Biochemist: A lysine on one of the target's helices sits between a pair of aspartates from our nanobody. The target is a putative quinol monooxygenase from Clostridium, possibly just one domain.

Target sequence: MAFIIVAQHELKNDKINDFIHSLKPLIDETRCSHEGCVNYELFQDLENPALITMIEEWKDQDALDKHMQSLLFKKTIAEFGEYLKAPVRINRYQRV

Starting nanobody, numbered sequentially along the chain: QVQLVESGGGSVQAGGSLRLSCAASGSTSSLYMAGWFRQAPGKEREGVAALAADDGSTYYADSVKGRFTVSLDNAKNTVYLQMNSLKPEDTALYYCAAFILTRGPGGSSTLTFYWGQGTQVTVSA

Structural biologist: That is target K74. The site spans helical residues around it and a strand running from V88 to R92. Every structure and binding effect here is predicted by computation, not measured.

Biochemist: The first round edits F to Y at position 99, in CDR3. F99 rests against target I77 and A78.

Structural biologist: Predicted affinity rises, making this the running best. Y99 keeps those contacts and hydrogen-bonds to the A78 backbone, so the added hydroxyl probably explains the gain.

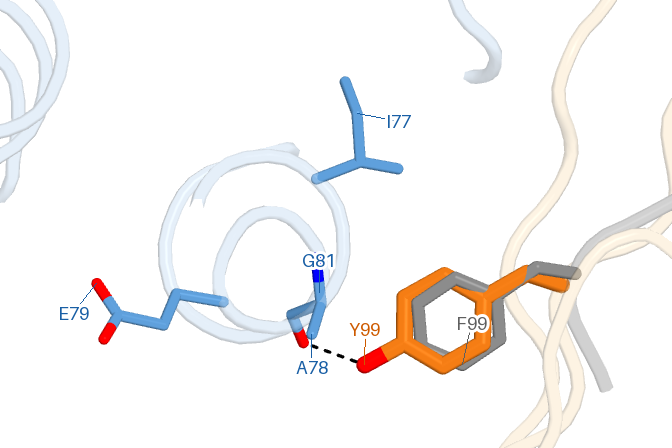
F to Y at position 99 near target I77, A78 and G81, with the old side chain gray, the new orange and target residues blue. Throughout, dashed lines are the polar contacts of just the one model drawn; the discussion ignores those that don't recur across predictions.

Biochemist: Next, L to E at position 111 and F to L at position 113. L111 pairs backbones with target V88; F113 lies against target F80, G81 and L84.

Structural biologist: The pair is predicted to bind far worse, with no reliable placement. Putting a charge among hydrophobic residues may be costly, but neither edit is isolated.

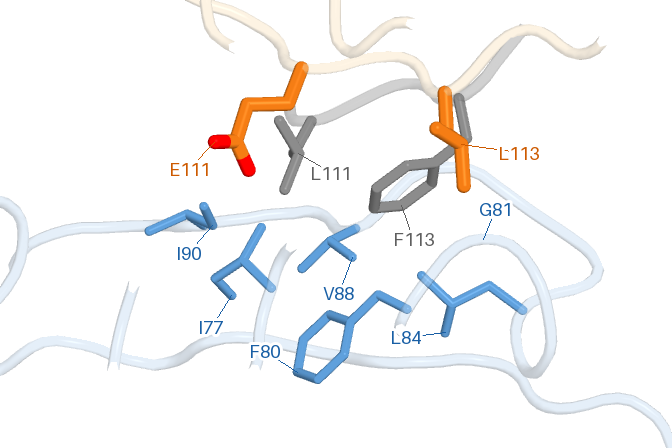
L to E at position 111 and F to L at position 113, overlaid on the earlier pose near target F80, L84 and V88.

Biochemist: What about G to Y at position 107 with L to I at position 111? G107 only grazes target R92, and L111 touches target V88.

Structural biologist: They rank far lower. Y107 meets R92, while I111 keeps the backbone bond but shifts toward target I90. Binder S109 loses its packing there, so the loop may be displaced.

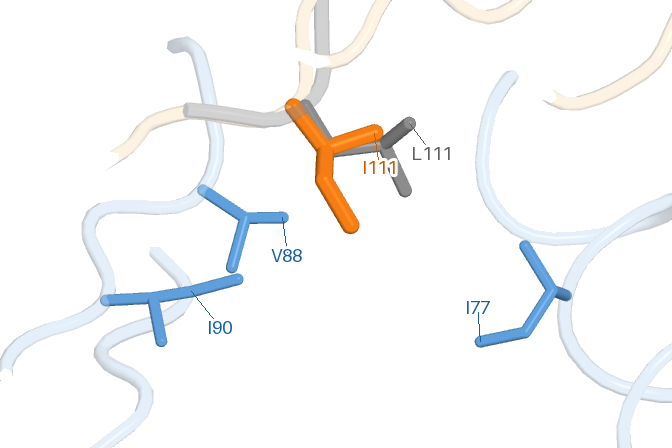
L to I at position 111, with target I77, V88 and I90.

Biochemist: Then T to S at position 110, where threonine leans on target P87.

Structural biologist: That is expected to hurt. Serine merely brushes the strand, and binder F113 loses target F80 and L84. Threonine's branched side chain may help keep the loop extended.

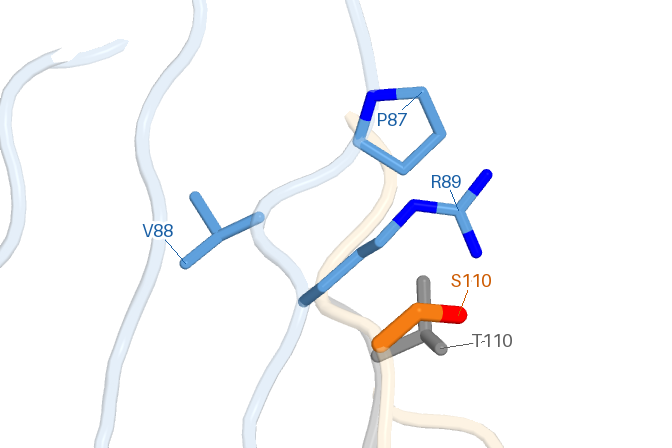
T to S at position 110, with target P87, V88 and R89.

Biochemist: Now G to I at position 107, beside target R92, and F to W at position 113, against target F80, G81 and L84.

Structural biologist: Predicted affinity falls sharply, and the complex is too uncertain to read. Both edits add bulk, so either could crowd the interface.

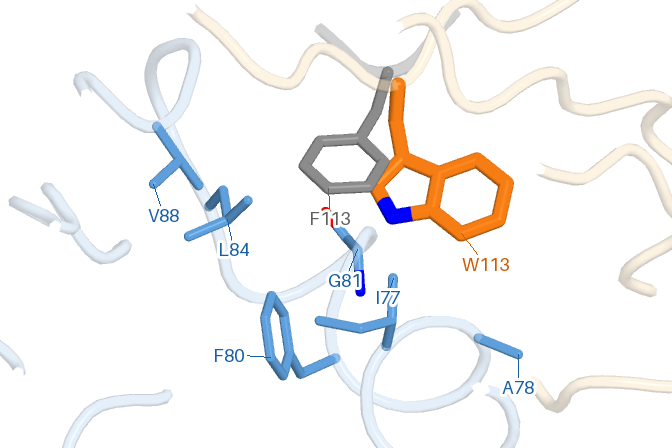
F to W at position 113, with target F80, G81 and L84.

Biochemist: This round combines M to Y at position 33, D to P at position 55 and S to D at position 109. M33 touches target K74 and A78, D55 salt-bridges to K74, and S109 pairs backbones with target I90.

Structural biologist: The combination is predicted to impair binding severely, leaving no dependable arrangement. Proline cannot form that salt bridge, though any of the edits could contribute.

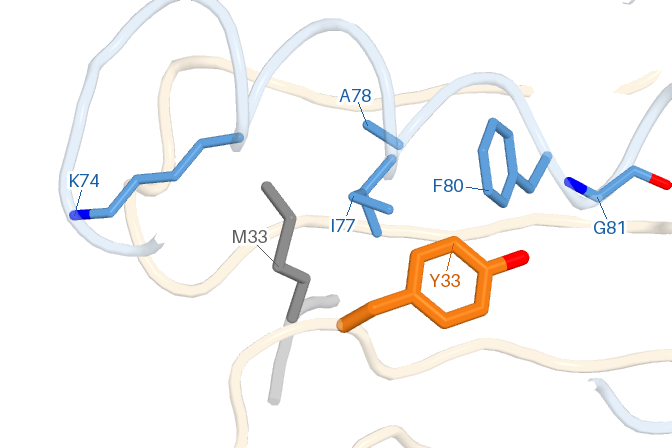
M to Y at position 33, with target K74, I77 and A78.

Biochemist: And S to N at position 108 with T to V at position 110? S108 skims target I90 and N91; T110 sits on target P87.

Structural biologist: This is predicted to bind better and becomes the running best. N108 contacts N91 and hydrogen-bonds to the target's R92 backbone. V110 touches only lightly but retains threonine's branched shape. Either could account for the gain.

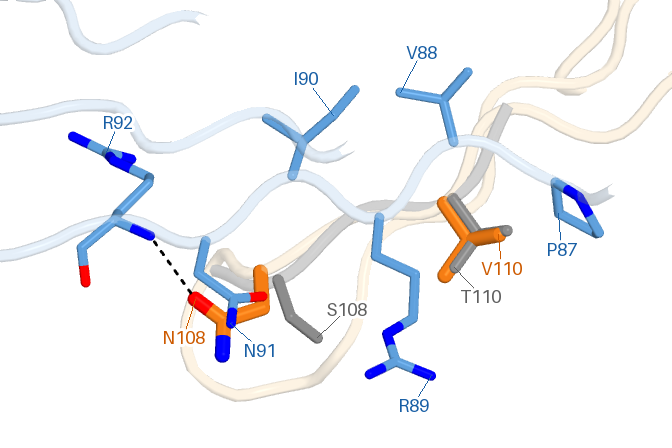
S to N at position 108 and T to V at position 110, along target P87 to R92.

Biochemist: Take G to A at position 107, where glycine hardly reaches target R92.

Structural biologist: It ranks far lower. Alanine contacts R92, but binder N108 loses its hydrogen bond there. Since the bulkier replacements also accompany large losses, I infer that the loop needs glycine's flexibility or small size.

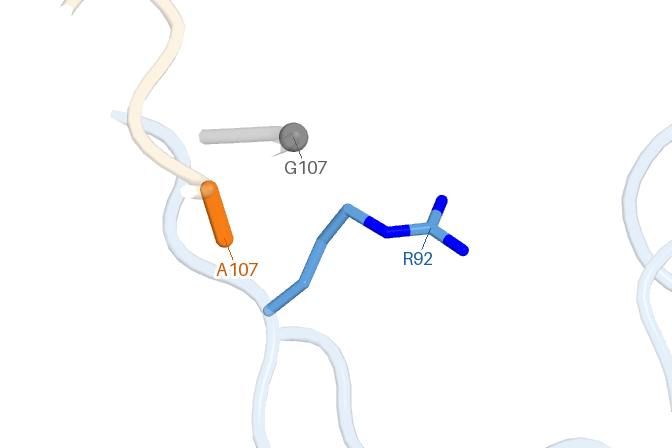
G to A at position 107, with target R92.

Biochemist: How about T to S at position 112, in light contact with target P87?

Structural biologist: Predicted affinity is essentially unchanged, so the running best stands. Serine makes the same faint contact, suggesting that the methyl contributes little.

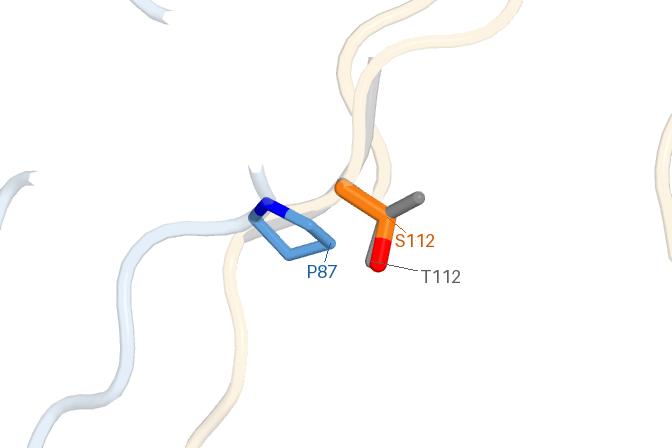
T to S at position 112, with target P87.

Biochemist: Next is V to S at position 110. Valine brushes target P87 and V88.

Structural biologist: That is expected to hurt greatly. Serine grazes target V88 and R89, and binder N108 gains a hydrogen bond to target N91. Those contacts don't explain the loss; again, branching may matter.

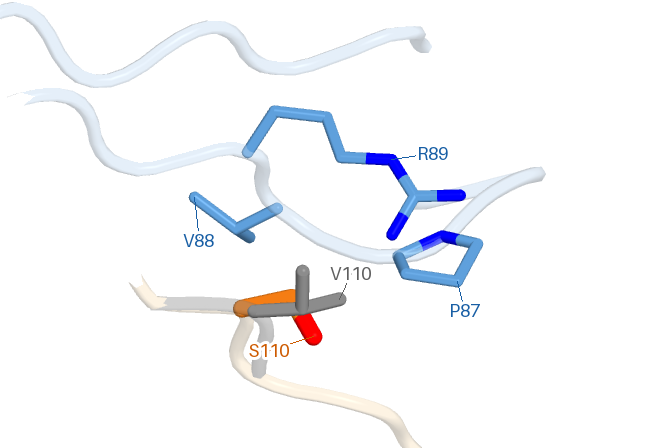
V to S at position 110, with target P87, V88 and R89.

Biochemist: Consider D to V at position 54 and F to Y at position 113. D54 salt-bridges to target K74; F113 covers target F80, G81 and L84.

Structural biologist: Predicted affinity drops steeply, and the nanobody's placement is doubtful. Losing the charge or burying a hydroxyl could each be responsible.

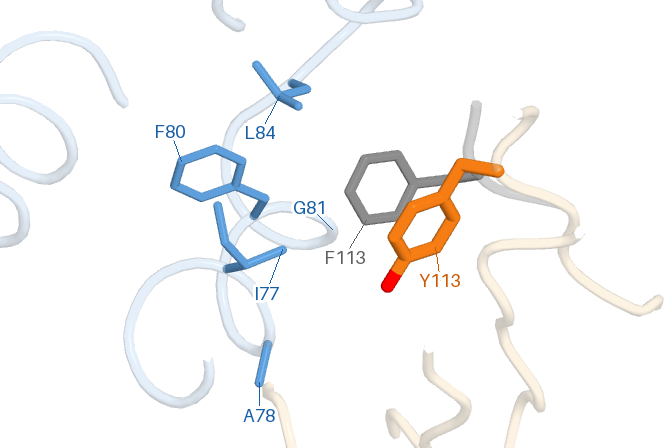
D to V at position 54 and F to Y at position 113, the latter overlaid on the earlier pose near target F80, G81 and L84.

Biochemist: Now M to L at position 33, T to S at position 112 and F to I at position 113. On the target, M33 touches K74, I77 and A78, T112 grazes P87, and F113 meets F80, G81 and L84.

Structural biologist: Together they are predicted to improve binding, giving a new running best. L33 keeps I77 and A78, S112 still grazes P87, and I113 keeps only F80. The serine edit is neutral alone, so the compact hydrophobic residues may fit better, although the contacts don't show why.

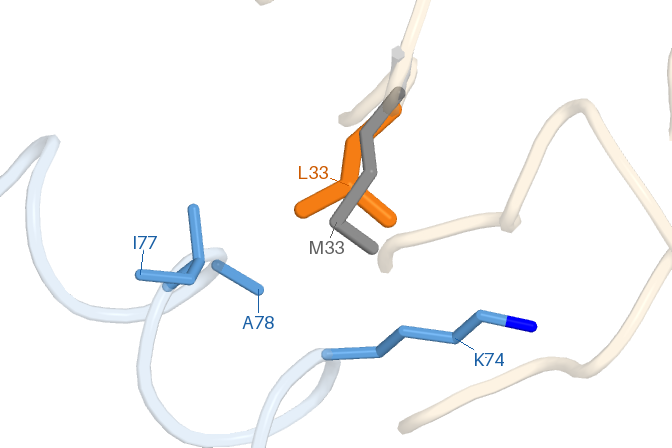
M to L at position 33, with target K74, I77 and A78.

Biochemist: What of Y to N at position 99? Tyrosine lies on target I77 and A78 and hydrogen-bonds to the A78 and G81 backbones.

Structural biologist: It is predicted to bind worse. Asparagine bonds to the I77 backbone but loses the ring's packing, and framework contacts around target E82 rearrange. A polar group alone seems insufficient.

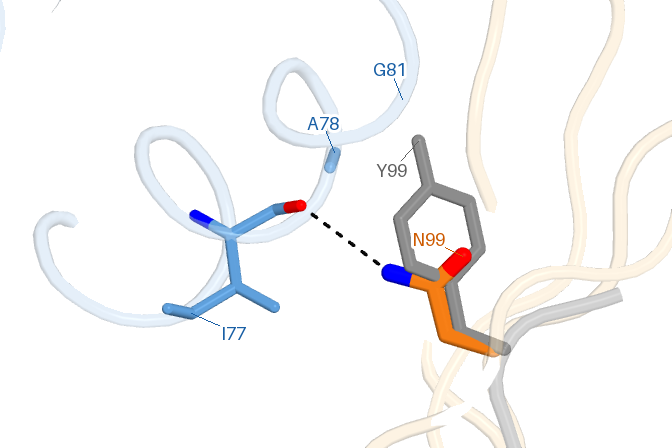
Y to N at position 99, with target I77, A78 and G81.

Biochemist: Then L to M at position 33, D to W at position 55 and S to Y at position 109. The old residues engage target I77 and A78, K74, and I90, respectively.

Structural biologist: These rank far lower. M33 touches K74 and A78, and Y109 preserves the I90 pairing, but W55 finds no stable partner. The missing salt bridge is a plausible cause, though not isolated here.

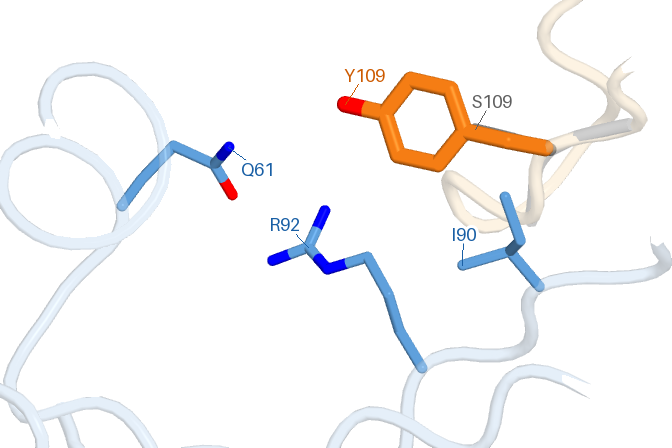
S to Y at position 109, with target Q61, I90 and R92.

Biochemist: And D to E at position 55 with V to L at position 110? D55 pairs with target K74; V110 skims target P87 to R89.

Structural biologist: They are predicted to impair binding greatly. E55 keeps the salt bridge and L110 presses against P87 and R89, so the contacts offer no explanation. Both side chains are longer, which may strain the fit.

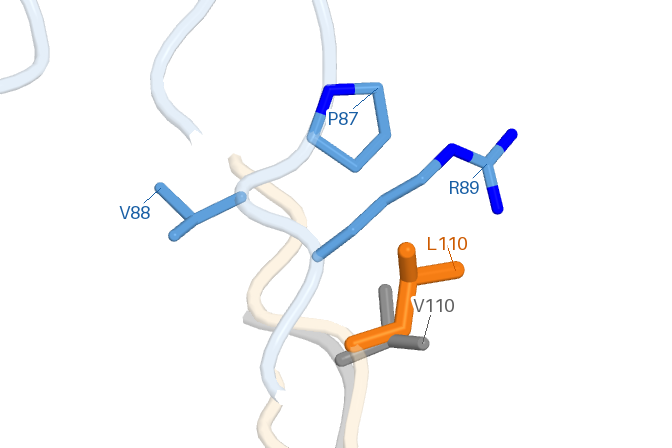
V to L at position 110, with target P87, V88 and R89.

Biochemist: Take L to F at position 111, which touches target V88 and pairs with its backbone.

Structural biologist: Predicted affinity falls. F111 keeps both interactions and reaches target I77, but binder Y99 loses its bond to target G81. The larger ring may nudge the helix contact aside.

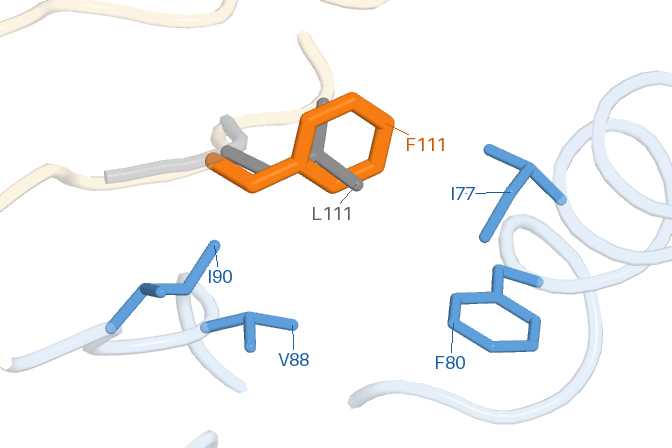
L to F at position 111, with target I77, F80, V88 and I90.

Biochemist: What about D to W at position 55 alone, at the salt bridge to target K74?

Structural biologist: It is predicted to bind far worse. Tryptophan makes no lasting target contact, so the lost charge pairing probably matters, and this edit could suffice to explain the earlier loss involving it.

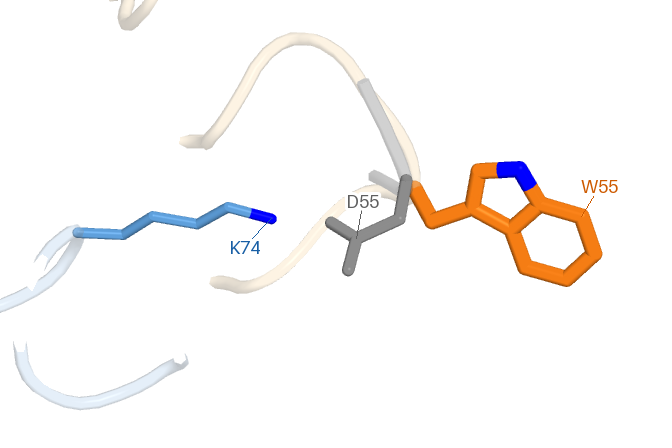
D to W at position 55, with target K74.

Biochemist: Which design is best overall?

Structural biologist: The one carrying L33, Y99, N108, V110, S112 and I113. It is predicted to bind far better than the start, with a confidently modelled interface.

Final sequence: QVQLVESGGGSVQAGGSLRLSCAASGSTSSLYLAGWFRQAPGKEREGVAALAADDGSTYYADSVKGRFTVSLDNAKNTVYLQMNSLKPEDTALYYCAAYILTRGPGGNSVLSIYWGQGTQVTVSA

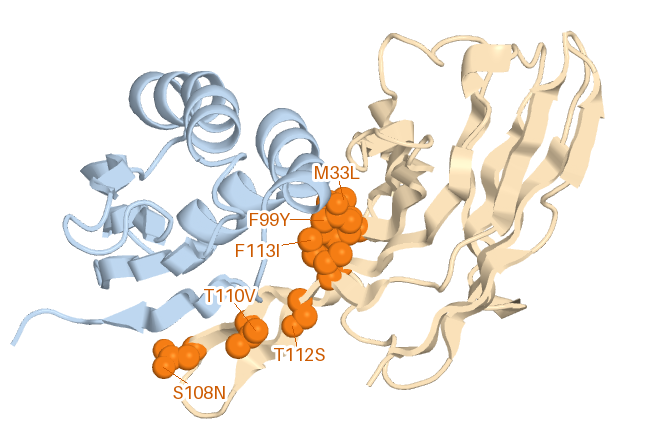
The final complex, target pale blue and binder pale orange, with side chains that differ from the start as orange spheres.

Biochemist: So what does this target want from a binder?

Structural biologist: On the helical side, the predictions favor binder D54 and D55 beside target K74, and Y99, which combines a ring against target I77 and A78 with backbone hydrogen bonds. Compact hydrophobic L33 and I113 suit target I77 and F80, though their support is joint.

Along the strand, they favor backbone pairing from binder S109 and L111 to target I90 and V88, glycine at 107, and a small branched residue at 110, with N108 and V110 supported together. Position 112 accepts serine or threonine.

They disfavor side chains at 107, serine at 110, phenylalanine at 111, asparagine at 99 and tryptophan at 55. Extra contact alone is no guide, since several bulkier variants touch more of the target yet rank lower.